Scientist: The target is dihydroneopterin aldolase, a folate pathway enzyme, from Candidatus Pelagibacteraceae.

Its sequence is: MSEKKVIKIKNNIKTSEEVIIIKNLKLNAKFGYYPHEKITKQELVFNLKIFTNENLYQDNSLNEIIDYDQIIKIIKKILNEDINFLETLSEKIITKIFDDQRVNKVKIRIEKTQAVKECESVGYEITKKRI

The starting minibinder, 84 residues long, is: GEIPFSPEVQGQIRELEKIYNEEEMAELRTMLQMYAAGEITRDEAEHIVRIININGGRSPAEIKAHAAIAAKALDAVERQVRAQ

Predicted starting complex, target first:
């Protein structure tokens, strides 16, 4: 079996960032500081952008890419914990996502859609970067 | 401890049982107990009712009508608490 010689063509265009997007993930959970928030489930809406280094992959291997299904499972698992503040919830989710060394930045927004009658939503947004 | 409800409050709970399922009623009974104990405000109690109605897939008209029925239960609890 002979090896084929590959001719590399210098390319002056390269990937700056790759982003995995989770848009408007709606989950119902008992969440919040106040006693009334612990009685019934409220709607939480999650928006994430997960920034990664350029990734070389084969089109037949899921574990060579960042799997948004796994990220959604992380979020659902953390929501089973007794957490009071959106700041804490965001921190726990982001910390777990950074366990994947390919991740270099995460932006997360979490909104309560039913907390304030006069608003469509209220929420918290934070961006964290690997240093 | 659980607060014993007056016959008036019990009557209002029976009216709620006509329009809410068992899971919703469990939440409503917990809410009424917390309200009677002063652990939540009237606004917080009404918010719980609104969330229960939304989670149950009720129309806007049903949300308004069912909130009015729940308000009668809250009024009855207030009367019981003030009578003590």
């Amino acid at each position: 079996m002979s090896e084929k010689k590959v001719i590399k063509i210098k390319n002056n265009i390269k990937t700056s960032e790759e982003v995995i997007i989770i848009k408007n993930l709606k989950l119902n959970a008992k969440f919040g500081y106040y006693p009334h928030e612990k009685i019934t489930k409220q709607e939480l809406v999650f928006n994430l952008k997960i920034f990664t280094n350029e990734n070389l992959y084969q089109d037949n291997s899921l574990n060579e890419i960042i799997d948004y299904d796994q990220i959604i499972k992380i979020i659902k698992k953390i929501l089973n914990e007794d957490i009071n503040f959106l700041e804490t919830l965001s921190e726990k989710i982001i910390t777990k996502i950074f366990d994947d060394q390919r991740v270099n930045k995460v932006k997360i927004r979490i909104e309560k859609t039913q907390a304030v009658k006069e608003c469509e939503s209220v929420g918290y947004e934070i961006t964290k970067k690997r240093i | 401890g659980e607060i014993p409800f007056s016959p008036e409050v019990q009557g209002q709970i029976r009216e709620l049982e006509k329009i809410y399922n068992e899971e919703e009623m469990a939440e409503l009974r917990t809410m009424l107990q917390m309200y009677a104990a002063g652990e939540i405000t009237r606004d917080e109690a009404e918010h719980i009712v609104r969330i229960i109605n939304i989670n149950g897939g009720r129309s806007p008209a049903e949300i308004k009508a069912h909130a009015a029925i729940a308000a009668k239960a809250l009024d009855a609890v207030e009367r019981q608490v003030r009578a003590q």

Which site are we looking at?

Colleague: It comprises the target's helical residues P35, H36 and I39, strand residue Q42, and loop residues K30, T40, K41, Q114 and A115. Every structure and outcome here is a computed view of the interface, with no lab measurement behind it.

Scientist: Each step mutates the best binder so far, the parent. Would I51→Y, in helix 3, disrupt binding?

Colleague: Yes, predicted binding suffers. Neither design has a reliable placement on the target, so contacts cannot tell us why.

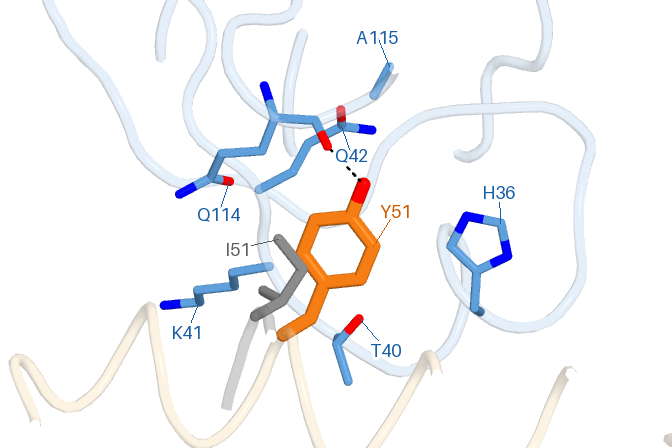
I51→Y, with the old side chain gray, the new one orange, and target residues including T40, Q42 and Q114 blue. Dashes in these pictures mark polar contacts in a single prediction; the text counts only contacts that most of the models share.

Scientist: Would the I48→Q variant, also altered in helix 3, outcompete the parent?

Colleague: No, it is expected to lose. Both poses are uncertain, so blaming the loss of a hydrophobic side chain is only a guess.

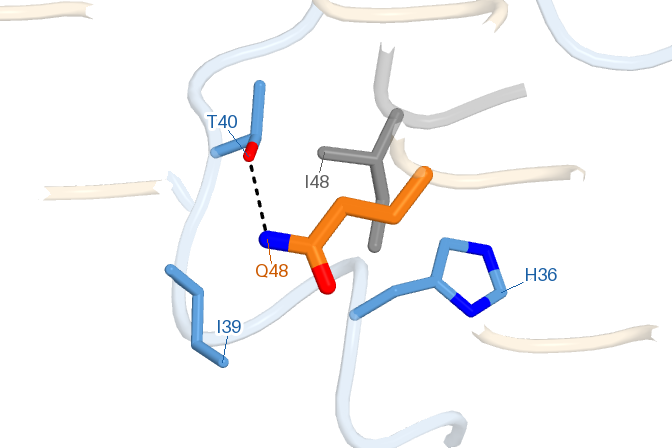
I48→Q, with target H36, I39 and T40.

Scientist: Does binding survive T30→L, in helix 2, intact?

Colleague: Yes, the prediction is about level. Trading a small polar side chain for a greasier one leaves the pose unresolved, and the starting design remains the parent.

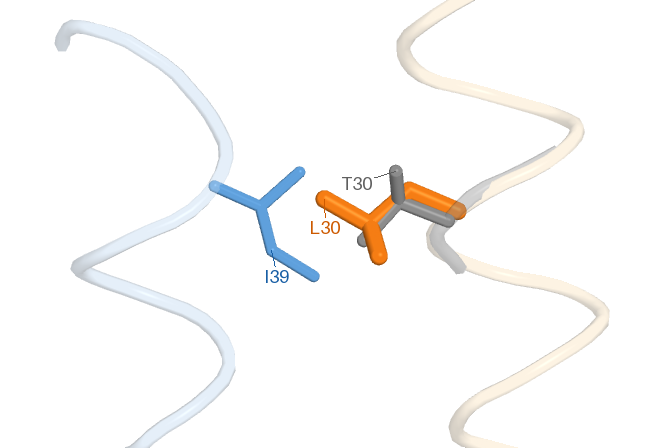
T30→L, with target I39.

Scientist: Does I51→L strengthen or weaken the complex?

Colleague: It greatly strengthens the modelled complex. A credible pose now appears, with binder L51 resting against target T40 and Q114. Leucine is the same size as isoleucine but branches farther from the backbone, so shape probably matters here, and the earlier tyrosine may be too bulky. L51 is carried forward.

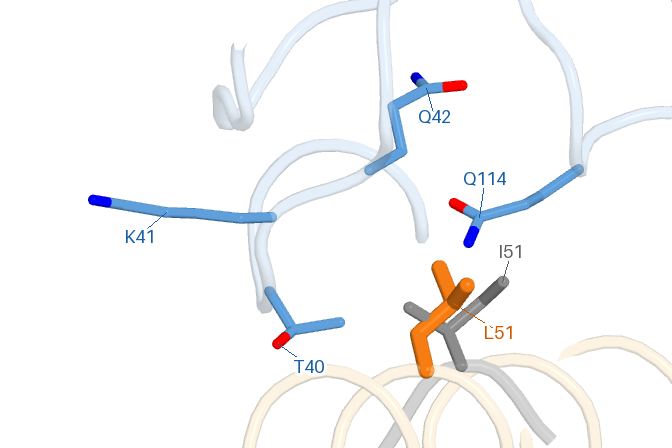
I51→L, with target T40, K41, Q42 and Q114.

Scientist: Would I48→Y disrupt binding in this new parent?

Colleague: Yes, severely, according to the prediction. Binder I48 sits against target H36 and I39, whereas the tyrosine variant has no dependable pose. A large aromatic ring probably cannot fit that space. We keep the parent.

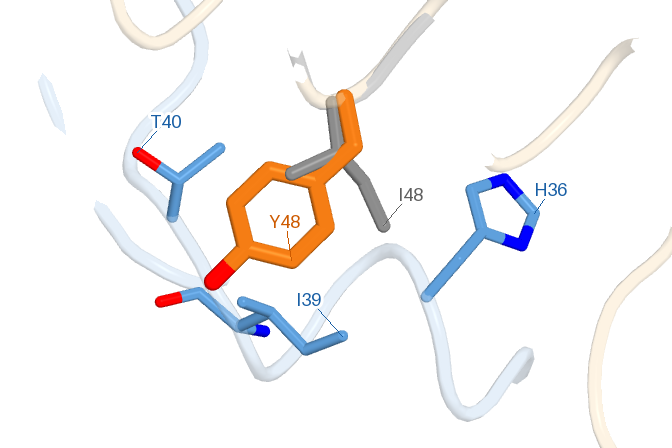
I48→Y laid onto the parent's pose, with target H36, I39 and T40.

Scientist: Would M34→Y, in helix 2, give a variant that outcompetes the parent?

Colleague: Yes, it is predicted to win. Both side chains lie against target P35 and I39, and binder T30 now touches I39 too. Aromatic rings often stack well on proline, so tyrosine may offer a better surface than flexible methionine. Y34 joins L51 in the parent.

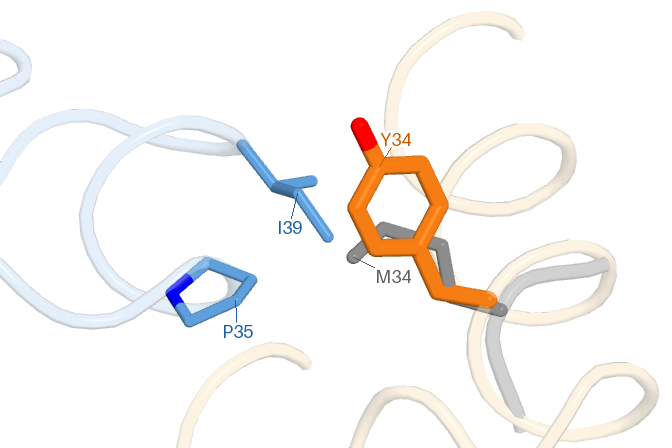
M34→Y, with target P35 and I39.

Scientist: Does binding survive L51→K intact?

Colleague: No, computed binding weakens sharply. In this parent, L51 touches target T40, Q42 and Q114. Lysine keeps T40 and hydrogen-bonds to Q114, but gives up the packing against Q42 and Q114. Elsewhere, binder E27 loses its hydrogen bond and packing with target T40 and meets I39 instead. Binder I40 shifts from target H36 to P35, while binder H47 picks up H36. The new contacts apparently cannot repay the cost of putting a charge where leucine fits.

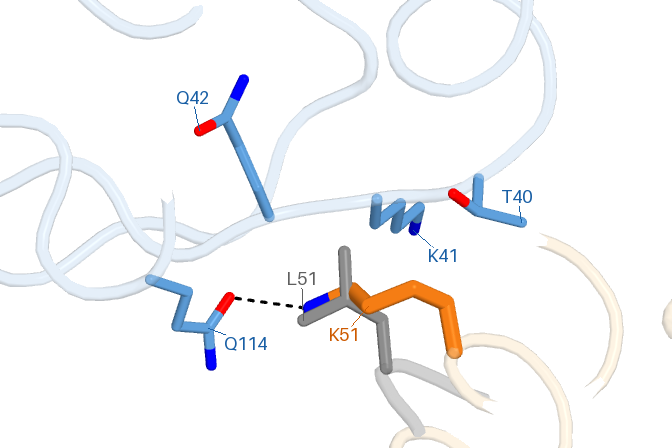
L51→K, with target T40, K41, Q42 and Q114.

Scientist: Does I48→L strengthen or weaken the complex?

Colleague: It weakens it in the prediction, so the parent stands. Leucine retains target H36 and I39 and even adds T40, but binder M31 loses touch with target I39. The different branching may unsettle neighbouring packing. Reaching more residues need not mean fitting better.

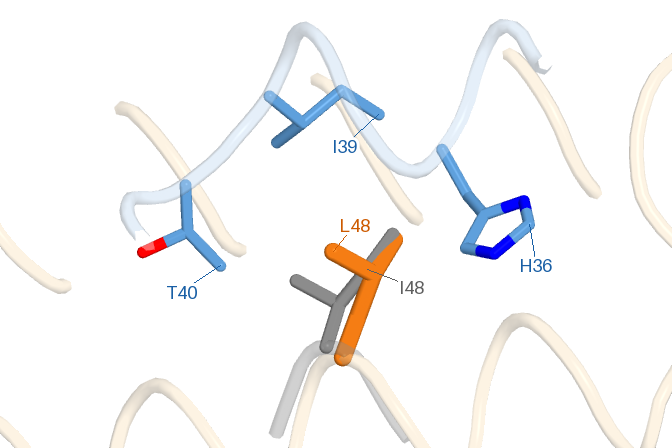
I48→L, with target H36, I39 and T40.

Scientist: Would E2→L, in a loop near the binder's N terminus, disrupt binding?

Colleague: No, modelled binding looks undisturbed. Neither side chain makes a lasting contact with the target, which probably explains why removing the charge matters so little. The mutation is not kept.

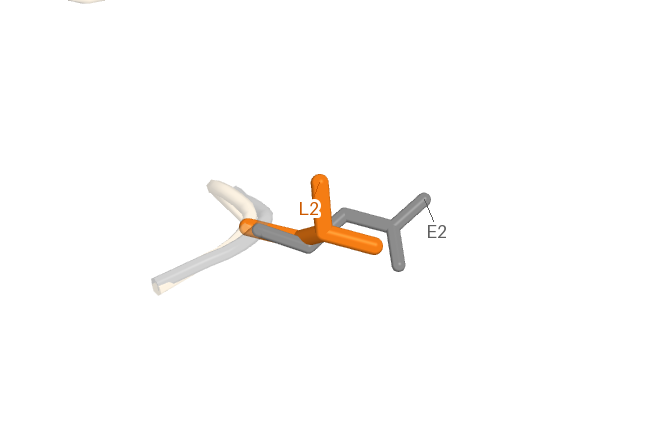
E2→L, with no target residue near enough to draw.

Scientist: Would the I48→V variant outcompete the parent?

Colleague: Yes, the prediction suggests it would. Valine touches target H36 and I39 just as isoleucine does, so the contacts alone don't explain the gain. It keeps the branch next to the backbone while shedding a carbon. With glutamine, tyrosine and leucine all faring worse than isoleucine, I infer a tight space suited to a compact hydrophobic group. V48 enters the parent.

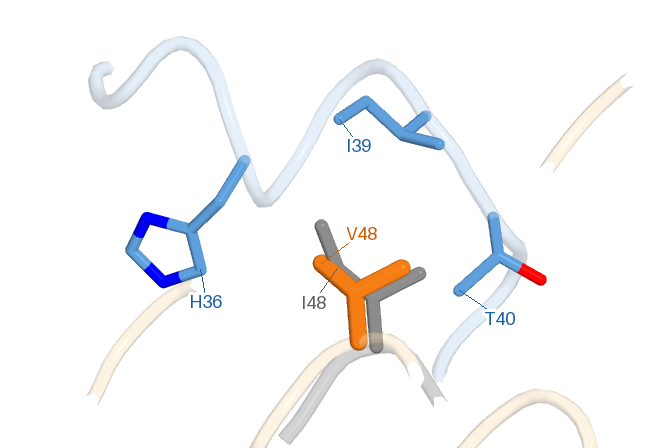
I48→V, with target H36, I39 and T40.

Scientist: Does binding come through E44→L, in helix 3, intact?

Colleague: No, it is expected to weaken. Either side chain leans on target H36. Glutamate may offer histidine a favorable electrostatic partner, or tolerate nearby water better than leucine, though the contacts don't settle this. E44 stays.

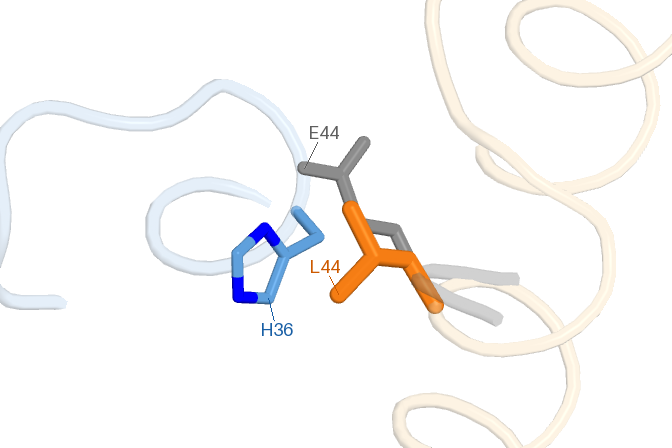
E44→L, with target H36.

Scientist: Does M31→V, in helix 2, make the complex stronger or weaker?

Colleague: Neither, as modelled. Valine preserves methionine's contact with target I39, and binder V48 gains one with target T40, to no clear benefit. A shorter hydrophobic side chain seems sufficient here, but the parent keeps M31.

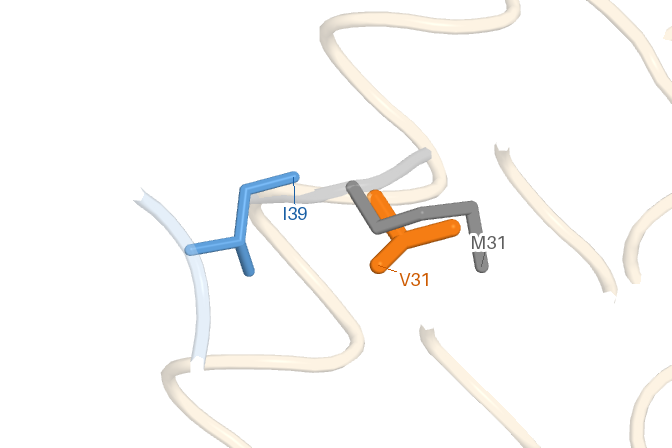
M31→V, with target I39.

Scientist: Would Y34→E disrupt binding?

Colleague: Yes, predicted binding falls steeply. Tyrosine covers target P35 and I39, while glutamate reaches only I39. Uncovering the proline and bringing a charge to a nonpolar patch are both likely costs. Y34 is retained.

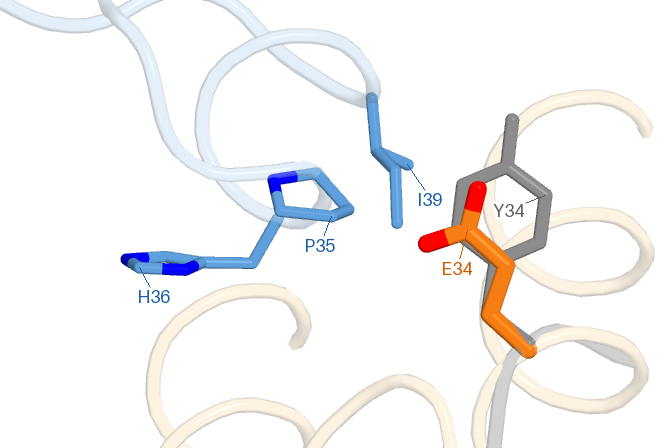
Y34→E, with target P35, H36 and I39.

Scientist: Would a variant with E27→Q, in helix 2, outcompete the parent?

Colleague: No, it is predicted to lose. Like glutamate, glutamine touches and hydrogen-bonds to target T40. It also reaches target I39, while binder M31 loses its contact there. Either that rearrangement or the missing negative charge could be responsible. We keep E27.

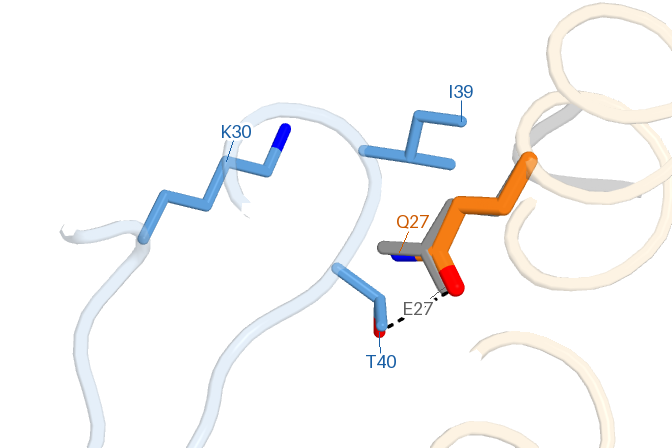
E27→Q, with target K30, I39 and T40.

Scientist: Does binding survive Y34→F intact?

Colleague: Yes, computed binding is about the same. Phenylalanine covers target P35 and I39 as tyrosine does, suggesting that the ring does the work and the hydroxyl is dispensable. The parent is unchanged.

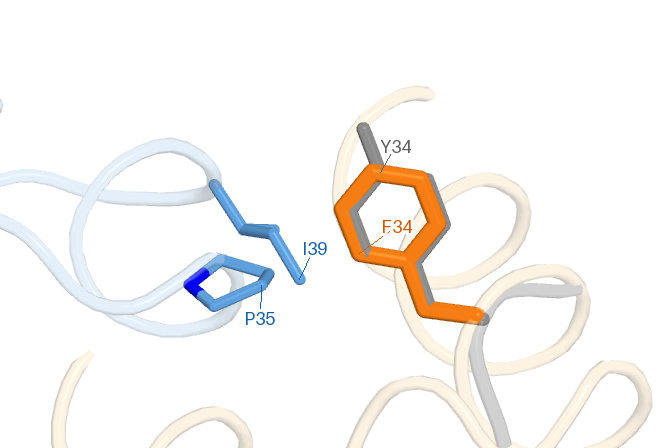
Y34→F, with target P35 and I39.

Scientist: Does M31→L strengthen or weaken the complex?

Colleague: It does neither in the prediction, so M31 stays. Leucine meets target I39, as methionine and valine do. This position appears to accept several hydrophobic shapes.

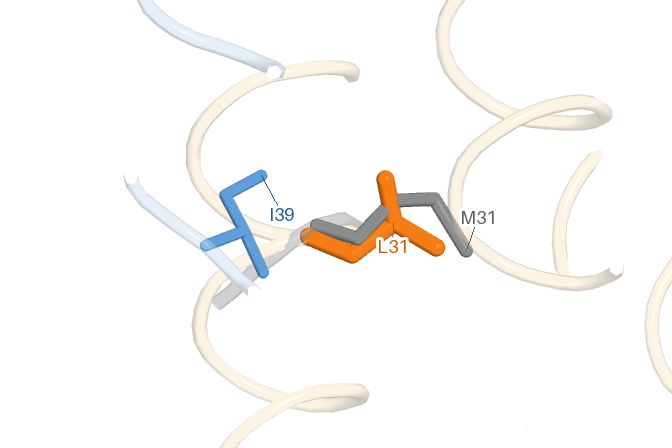
M31→L, with target I39.

Scientist: Which design comes out best overall?

Colleague: The one carrying I51→L, M34→Y and I48→V. It is predicted to bind far better than the start, with a confidently modelled interface.

Its sequence is: GEIPFSPEVQGQIRELEKIYNEEEMAELRTMLQYYAAGEITRDEAEHVVRLININGGRSPAEIKAHAAIAAKALDAVERQVRAQ

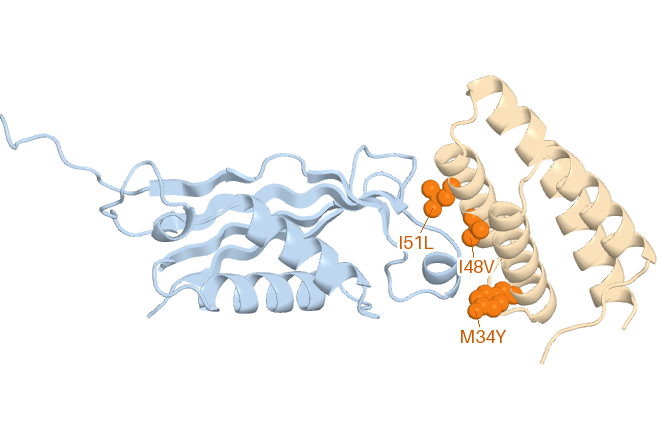
The whole final complex, with the target pale blue, the binder pale orange, and side chains that differ from the start as orange spheres.

Scientist: So what does this target want from a binder?

Colleague: The predictions favor well-fitted nonpolar side chains on binder helices 2 and 3. That means leucine at 51 against target T40 and Q114, an aromatic ring at 34 over target P35 and I39, and compact valine at 48 against target H36 and I39. Binder position 31 is more forgiving, taking methionine, valine or leucine.

Around those, they favor glutamate at 27, hydrogen-bonded to target T40, and at 44, beside target H36. Binder T30, I40 and I52 touch target I39, H36 and T40 respectively, and binder N55 hydrogen-bonds to target T40 and the K41 backbone. No step varies binder positions 40, 52 or 55, so their preferences remain open.

The predictions argue against lysine, tyrosine or isoleucine at 51, glutamate at 34, and glutamine, leucine or tyrosine at 48, along with glutamine at 27 and leucine at 44. At 48 and 51, hydrophobicity alone appears insufficient, and the side chain's size and branching must suit the space.